The target was holo-[acyl-carrier-protein] synthase from a Verrucomicrobiales bacterium, possibly a single domain of it: MIVGTGLDIIDVERVRAIHQRWGDRFLSRFLGDAEKAYFCAAADPAPGIAARFAAKEAVSKALGTGIGGRVGWHDIEIANEPSGRPNVTLQAGALEVLQELGGRQVLISLSHSQGQAAAMAVIEG
The binder was a nanobody of 116 residues, which began as: QVQLVESGGGLVQPGGRLRLSCAASGFTSDIFAVQWYRQSPGTERELVAAIDLDGPYRDYGDSVKGRFTISRDNAKTTVYLEMNSLKPEDTATYYCSATDLVREYWGRGTQVTVSS

Computed backbone of the complex, before any changes:
């Protein structure tokens, strides 16, 4: 049973510009250390960073809260399986909200193209 | 709504000093940095100084290092630019900007003129 859905789209070039200016200070606002390390060796990390931003927004929308008081950026961790498939781990306020909804897991899909990154989230109960 | 209002500009002699203020309102928790930019007619806008709101980070453009100091008050509602040893080449409109995760916000600017 689907108990929530979310979608977000973001401009990759805007993310690239902020990342070029602020580097780690930008990334640390919404990514944990493991998530930042994933991009360490990338030649052009901006599309992937933008996709992660969009994914956390999409998850927060699927939870019905958005990012803010109950659900923070760091409550949502995105990692890749060896196959390249993204997965989501929730903690703290995000996990509490998931449980209140009767949700069992969060599934995401990420994509980017010429200048935009998108993510969708589905919560299964 | 995020609003930024610059003040403290004016006419000053070479070697003089000025203190610019950027009064901020409507900041959300996502805003993490404030910057000063300047622009002279016919040139591109250039970074003068930058400060993070929650930590010790400060950065300065090469042409102003050692002469300008960026700071903020404890309430993080005002960011300052202390300008010392001013030169005619510092003449410009000075803009305050604030940055959240995806957007930049801009003030209307304040004029600084360094002339005899």
């Amino acid at each position: 049973m689907i108990v929530g859905t979310g979608l977000d789209i973001i401009d990759v070039e805007r993310v690239r510009a902020i990342h070029q200016r602020w580097g780690d200070r930008f990334l640390s606002r919404f990514l944990g250390d493991a998530e930042k390390a994933y991009f360490c060796a990338a030649a052009d990390p901006a599309p992937g960073i933008a996709a992660r931003f969009a994914a956390k927004e999409a998850v927060s929308k699927a939870l019905g809260t958005g990012i803010g008081g109950r659900v923070g950026w760091h409550d949502i961790e995105i990692a890749n399986e060896p196959s390249g498939r993204p997965n989501v781990t929730l903690q703290a306020g995000a996990l509490e909200v998931l449980q209140e909804l009767g949700g069992r897991q969060v599934l995401i899909s990420l994509s980017h193209s010429q200048g935009q990154a998108a993510a969708m989230a589905v919560i299964e109960g | 709504q995020v609003q930024l209002v610059e003040s403290g500009g004016g006419l000053v002699q070479p070697g003089g000093r000025l203190r610019l203020s950027c009064a901020a309102s409507g900041f959300t928790s996502d805003i993490f940095a404030v910057q000063w930019y300047r622009q002279s007619p016919g040139t591109e806008r250039e970074l003068v100084a930058a400060i993070d709101l929650d930590g010790p980070y400060r950065d300065y453009g090469d042409s102003v290092k050692g002469r300008f100091t960026i700071s903020r008050d404890n309430a993080k509602t005002t960011v300052y630019l202390e300008m010392n040893s001013l030169k005619p080449e510092d003449t410009a409109t000075y803009y305050c900007s604030a940055t959240d995760l995806v957007r930049e916000y801009w003030g209307r600017g304040t004029q600084v003129t360094v002339s005899s």

Residues are numbered sequentially along each chain, not by an antibody scheme. Enzymes of this family attach the phosphopantetheine arm of coenzyme A to acyl carrier proteins. The site lay mostly on target helices, with R14, V15, I18, R21, W22, R25, F26 and R29 on one stretch and F53, E57 and K61 on another. Strand residues D8, I9 and I10 and loop residue I67 completed it. The surface therefore combined greasy and aromatic side chains with a row of arginines and a few acids.

In the starting model, binder F32 (CDR1) lay against the target's W22, F26 and R29, and binder L101 (CDR3) reached F26, F30 and F53. Binder D52 and D54 (CDR2) formed salt bridges with the target's R25 and R29. All structures here, and every gain or loss in binding, came from computation; none was measured. Each mutant was compared with the parent, meaning the best design so far.

The changes D52L (CDR2) and V102R (CDR3) were made together. With both in place, the target was predicted to be engaged better than by the parent, and the mutant became the new parent. D52 had paired with the target's R25; L52 gave up that salt bridge but lay against both W22 and R25. V102 had touched only F53, whereas R102 formed a salt bridge with D8 and a hydrogen bond to the backbone of I9. The positive charge of R102 probably suited the acidic D8, although the share owed to each change was not separated.

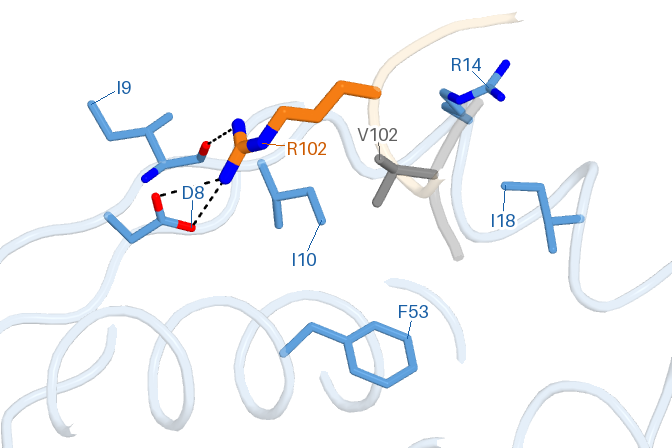
Binder change V102R, with the old side chain in gray, the new one in orange and target residues including D8, I9 and F53 in blue. Each close-up shows one of several predicted models, with close polar atoms joined by dashes; the text follows the consensus of the predictions, so the two can differ.

The next mutant carried S29T (CDR1) and R102P (CDR3). Following these changes, the binder was predicted to bind the target more weakly, and the parent was kept. In the parent, S29 made a backbone hydrogen bond to the target's R29, and its side chain bonded to the backbone of I67. T29 held no lasting contact. P102 rested against F53 but lost the links to D8 and I9. Proline carries no charge to pair with D8, which may have contributed, but the loss at position 29 came at the same time.

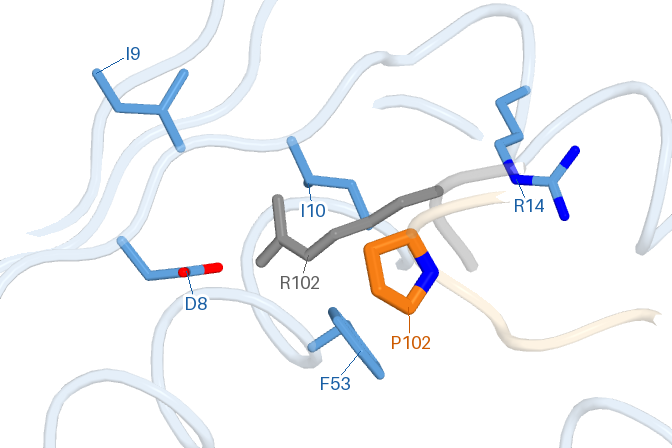
Binder change R102P beside target residues D8, I9 and F53.

L101W and E104D, both in CDR3, were then combined. A binder given these two changes would be expected to bind the target no differently, so the parent stayed. W101 kept the neighbors of L101 (the target's I10, F26, F30 and F53), added V15, and retained the backbone hydrogen bond to R14. D104 preserved the salt bridge that E104 had made with R14. Both changes conserved the character of the side chain, apolar in one case and acidic in the other, which probably explains the small effect.

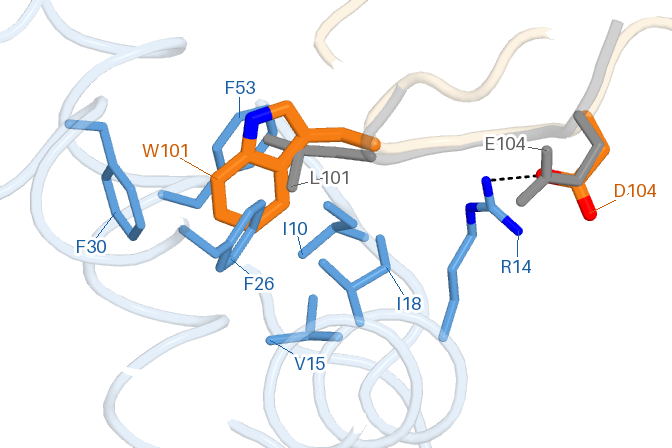
Binder changes L101W and E104D, with target residues R14, V15, F26 and F53 among those drawn.

I31E (CDR1) and D100N (CDR3) followed. The pair seemed not to matter for predicted binding, and neither change was carried forward. Both positions met the target through the binder's backbone: residue 31 bonded to the target's R29 and residue 100 to its R14, before and after the changes. Because the side chains themselves made no listed contact, their replacement was probably of little consequence.

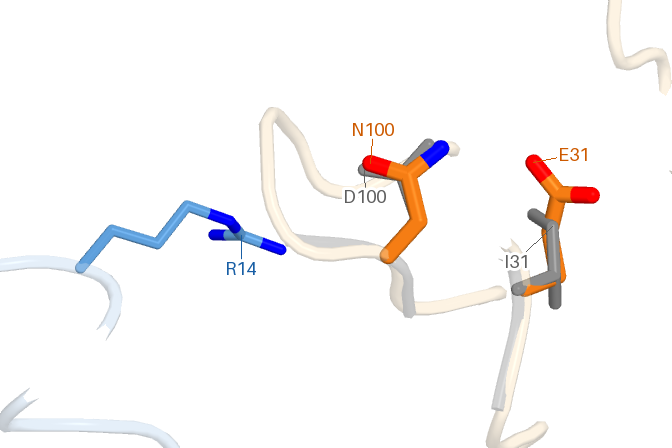
Binder changes D100N and I31E, shown with target residue R14.

G55D (CDR2) was tested alone. With this change in place, the target was predicted to be engaged better than by the parent, and D55 was carried forward. G55 had made no lasting contact with the target; D55 formed a salt bridge with the target's R25. The gain most likely came from placing a negative charge beside that arginine, and no other change was present to share the credit.

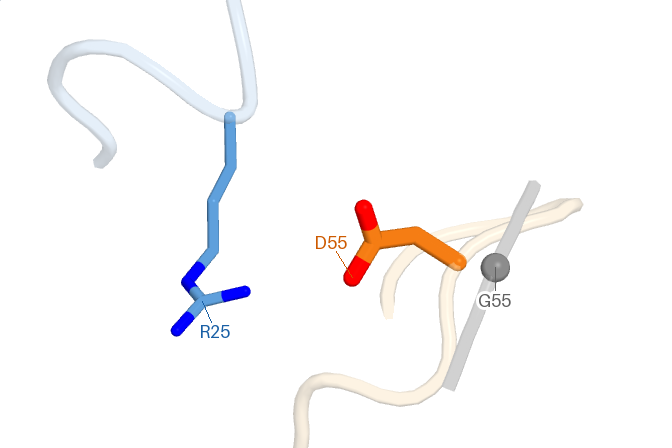
Binder change G55D facing target residue R25.

The following mutant combined L52N (CDR2) with L101V (CDR3). Following these changes, the binder was predicted to bind the target as strongly as before, and the parent was retained. N52 still lay against the target's W22 but no longer against R25. V101 exchanged contact with F30 for contact with I10, while keeping F26, F53 and the backbone hydrogen bond to R14. Elsewhere, binder D59 gained a salt bridge with R21, and S29 lost its bond to I67. Gains and losses may have roughly cancelled, though the contacts cannot show how much each one weighed.

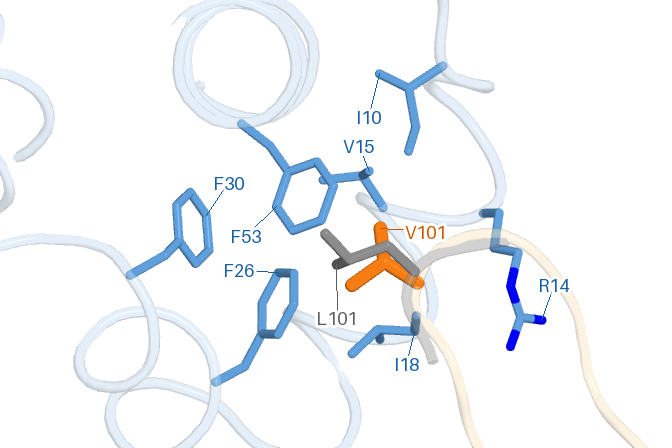
Binder change L101V among target residues I10, R14, F26, F30 and F53.

F32Q (CDR1), A50G (CDR2) and D100P (CDR3) were made together. A binder given all three would be expected to bind the target much worse, and none was kept. F32 had been in contact with the target's I18, W22, F26, R29 and F30. Q32 retained only F26 and R29, with a new hydrogen bond to R29. G50 made only slight contact where A50 had rested on W22, while P100 kept the backbone bond to R14. The loss of apolar surface at positions 32 and 50 was a likely contributor, but the three changes cannot be ranked.

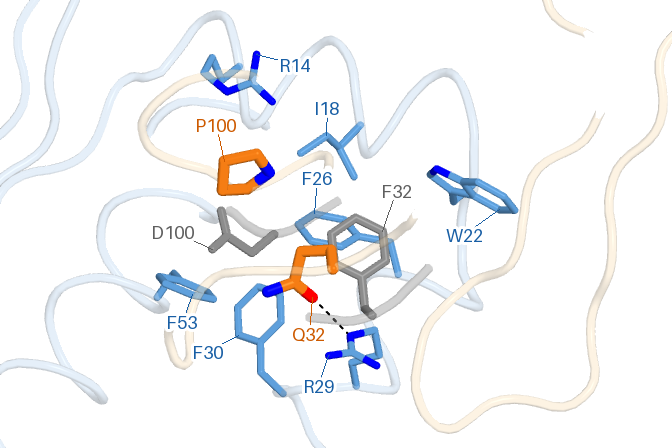
Binder changes F32Q and D100P, with target residues R14, I18, W22, F26 and R29 among those drawn.

A33V (CDR1) was a single change. It seemed not to matter for predicted binding, and the parent remained in place. Both A33 and V33 lay against the target's W22, so one small apolar side chain had replaced another, which probably accounts for the result. The salt bridge between binder E104 and target R14 also disappeared from the model; the contacts do not explain why this carried no visible cost.

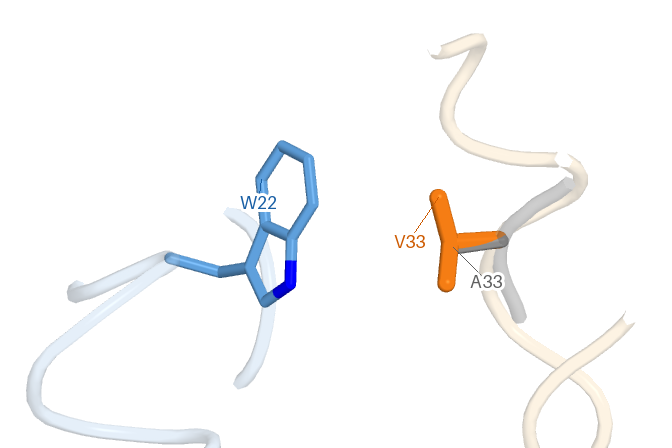
Binder change A33V next to target residue W22.

L53I (CDR2), also alone, came next. With I53 in place, the target was predicted to be engaged as well as by the parent, which was kept. Residue 53 sat at the margin of the interface, and both L53 and I53 made only passing contact with the target's R29. Two apolar side chains of equal size in so marginal a position would be expected to behave alike.

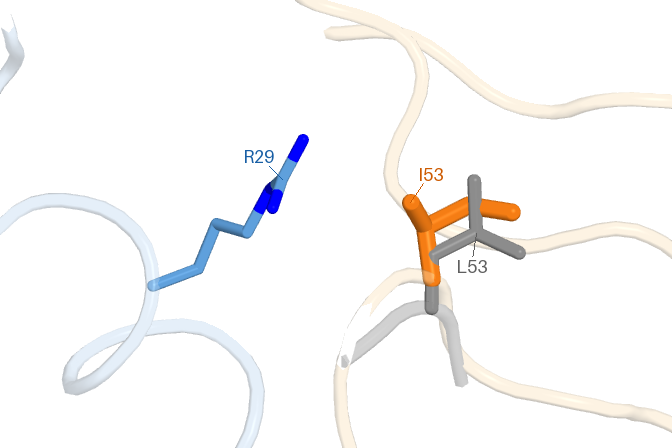
Binder change L53I near target residue R29.

Y57M (CDR2) and L101Q (CDR3) were then paired. Following these changes, the binder was predicted to bind the target far more weakly, and the parent was retained. M57 kept the contacts of Y57 with the target's W22 and R25. Q101 still touched F26 and F53 but lost F30 and the backbone hydrogen bond to R14. Binder R102 gained a salt bridge with E57, which evidently did not compensate. A polar side chain was probably a poor match for the greasy pocket around position 101, although the effect of Y57M was not tested separately.

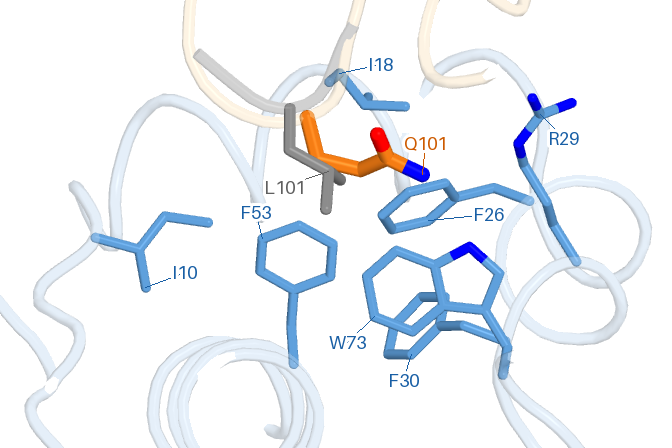
Binder change L101Q, with target residues F26, F30 and F53 among those drawn.

D30A (CDR1) and L101E (CDR3) formed the next mutant. A binder with this pair would be expected to bind the target worse, and the parent stayed. D30 had sat close to the target's E57, a pairing of like charges; A30 removed that and made a backbone hydrogen bond to R29. E101 gained a salt bridge with R29 but gave up F30 and the backbone bond to R14. The salt bridge from binder E104 to R14 was lost as well. Placing a charged group among the phenylalanines was probably costly, though D30A was present too.

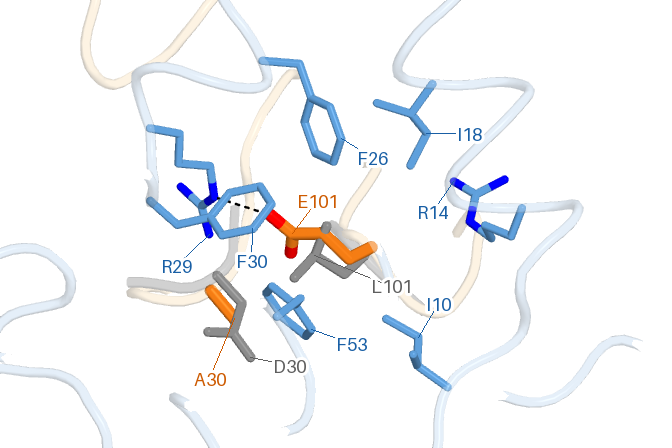
Binder changes L101E and D30A, with target residues R14, F26, R29 and F53 among those drawn.

Three changes followed together: F32Y (CDR1), D55S and Y57F (both CDR2). The combination seemed to hurt predicted binding, and none of it was carried forward. Y32 kept every listed contact of F32, and F57 kept those of Y57 with the target's W22 and R25. S55, by contrast, lost the salt bridge that D55 had made with R25. That loss of charge pairing is the likeliest reason in the contacts, but the added hydroxyl at 32 and the missing one at 57 cannot be excluded.

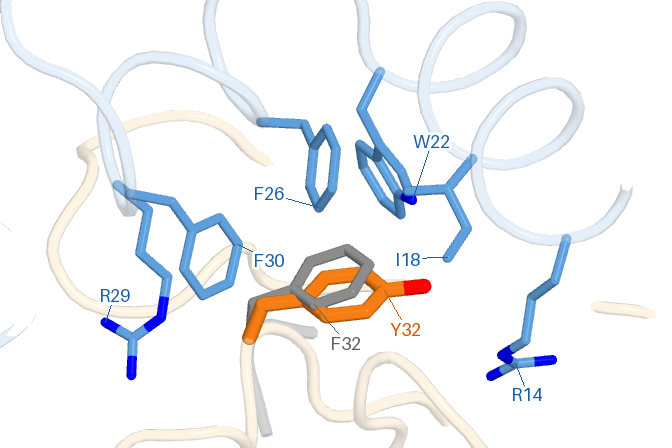
Binder change F32Y among target residues I18, W22, F26, R29 and F30.

D30G (CDR1), L101V and E104D (both CDR3) were combined next. With these in place, the target was predicted to be engaged better than by the parent, and all three were carried forward. G30 removed the acid that had sat near the target's E57. V101 touched I10, F26 and F53, losing F30 but keeping the backbone bond to R14, and D104 maintained the salt bridge with R14. Binder R102 also came into contact with I10. Relief of the like charges at position 30 may have helped, but the gain belonged to the three changes jointly.

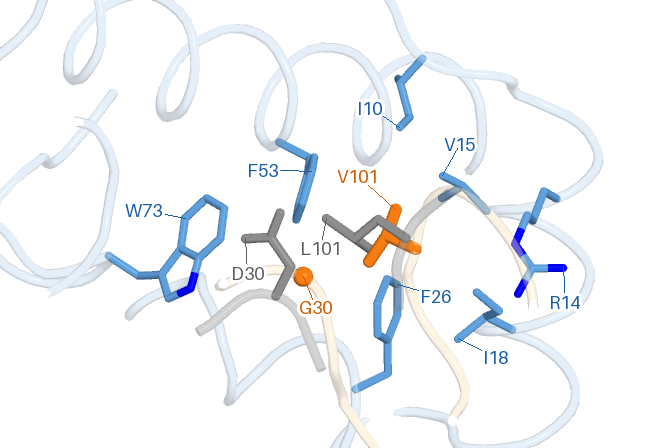
Binder changes L101V and D30G, with target residues I10, R14, F26 and F53 among those drawn.

The new parent was then given I31D (CDR1), A50Y (CDR2) and R103D (CDR3). Following these changes, the binder was predicted to bind the target more weakly, and the parent was kept. D31 and D103 preserved the backbone hydrogen bonds to the target's R29 and R14, and Y50 still lay against W22. However, binder Y57 lost W22 and R102 lost I10, while S29 gained a hydrogen bond to E57. The much larger side chain at position 50 may have displaced its neighbor Y57, although the two added acids could also have played a part.

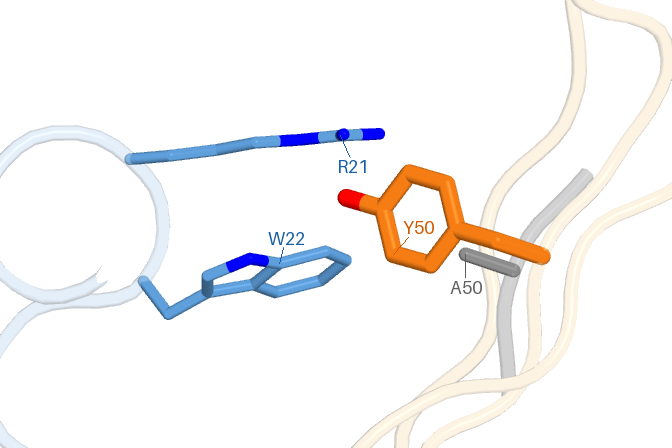
Binder change A50Y beside target residues R21 and W22.

D100G (CDR3) was tested alone. A binder given this change would be expected to bind the target no differently, so the parent remained. Both D100 and G100 made the same backbone hydrogen bond to the target's R14. Since removing the side chain left that contact intact, the acid itself probably contributed little.

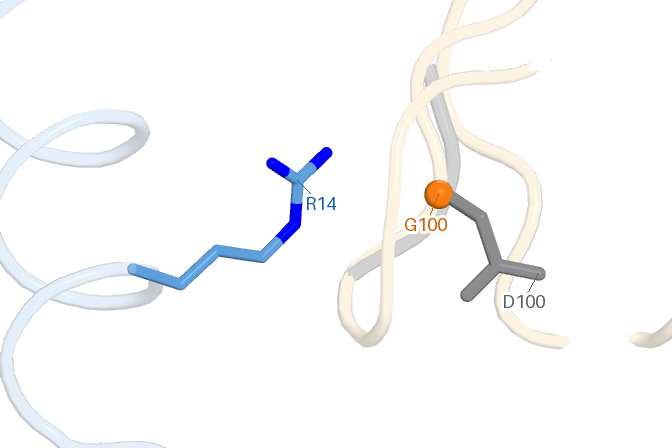
Binder change D100G near target residue R14.

P56G (CDR2) and D100T (CDR3) were made together. The pair seemed to help predicted binding, and both changes were carried forward. Neither P56 nor G56 held a lasting contact with the target, and T100 kept the backbone bond to R14. The only listed difference elsewhere was a loss, that of S29 against the target's I67. The contacts therefore do not explain the gain, and it cannot be assigned to either change.

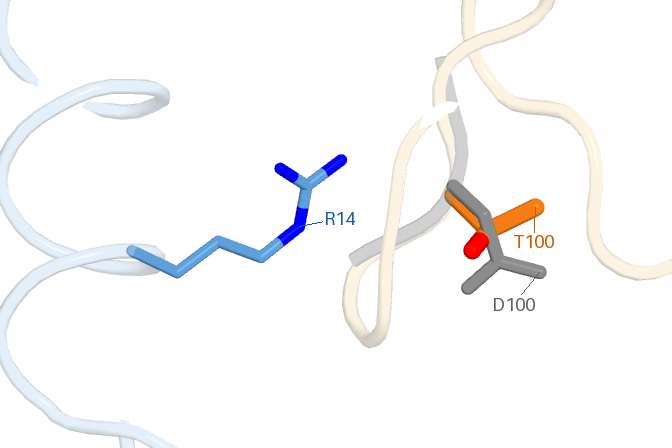
Binder change D100T near target residue R14.

F32W and A33P, neighbors in CDR1, came next. With both in place, the target was predicted to be engaged worse than by the parent, which was retained. W32 kept the target's W22, R25, F26 and R29 but lost I18. P33 gained contact with W22, where A33 had held none steadily in this parent, and binder S29 lost its backbone hydrogen bond to R29. The bulkier ring at 32 may have fitted the site less well, but A33P could equally have contributed.

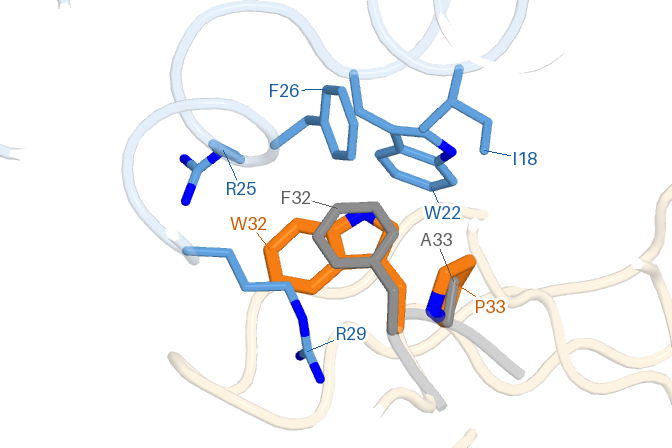
Binder changes F32W and A33P, with target residues I18, W22, F26 and R29 among those drawn.

T100Y, V101A and R103L, all in CDR3, were combined. Following these changes, the binder was predicted to bind the target far more weakly, and the parent was kept. Y100 added contact with the target's F53 and a hydrogen bond to E57, and all three positions kept their backbone bonds to R14. A101, however, no longer reached I10, and the salt bridge between binder D59 and target R21 was lost. Alanine was probably too small to fill the pocket that V101 had occupied, though the other two changes were not isolated.

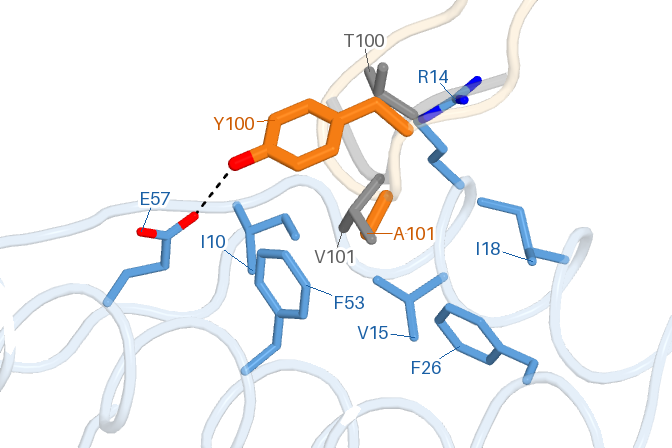
Binder changes V101A and T100Y, with target residues I10, R14, F26, F53 and E57 among those drawn.

The best design was thus the parent carrying D30G, D52L, G55D, P56G, D100T, L101V, V102R and E104D, predicted to bind far better than the starting nanobody: QVQLVESGGGLVQPGGRLRLSCAASGFTSGIFAVQWYRQSPGTERELVAAILLDDGYRDYGDSVKGRFTISRDNAKTTVYLEMNSLKPEDTATYYCSATTVRRDYWGRGTQVTVSS

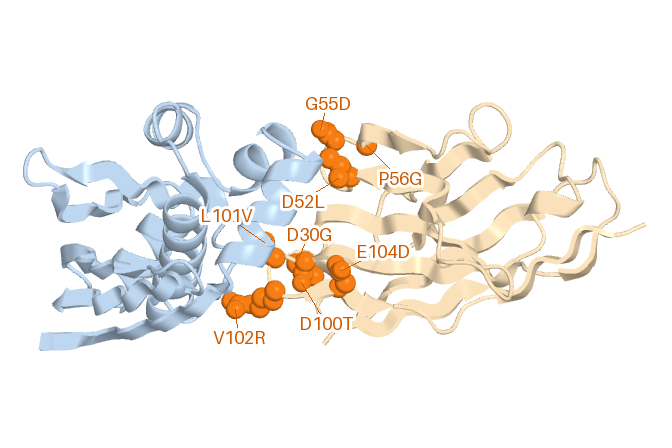
The whole final complex, with the target in pale blue, the binder in pale orange and the side chains that differ from the start as orange spheres.

Taken together, the predictions favored a binder that placed apolar side chains against the target's greasy patches and acids against its arginines. At binder position 101, the pocket formed by I10, F26 and F53 accepted leucine, valine or tryptophan. Glutamine, glutamate and alanine there each appeared in a weaker mutant, always with other changes. At position 32, phenylalanine covered I18, W22 and F26; glutamine, tyrosine and tryptophan all occurred in losing combinations, so its advantage is likely but not isolated. Position 50 appeared to want a small apolar residue against W22, since both glycine and tyrosine came with losses. Position 33 tolerated alanine or valine.

Among the charged positions, aspartate at 55, facing R25, had the clearest support because it was gained alone. An acid at 104 suited R14, with aspartate and glutamate both acceptable. Arginine at 102 answered D8 and, in the final model, E57 as well. D54 and D59 paired with R29 and R21 there, but neither was varied. An acid at 30, close to E57, is probably best avoided.

Positions 31 and 100 made their contacts through the backbone, and several side chains were tolerated there. Leucine at 52 and tyrosine at 57 both lay against W22 and R25, but the evidence for those exact residues was weaker: asparagine at 52 was tolerated alongside L101V, and the substitutes at 57 kept the same contacts. The predictions thus favor protecting the apolar contacts at 32 and 101 and the charge pairs at 55, 102 and 104, and avoiding polar or charged side chains in the pocket at 101.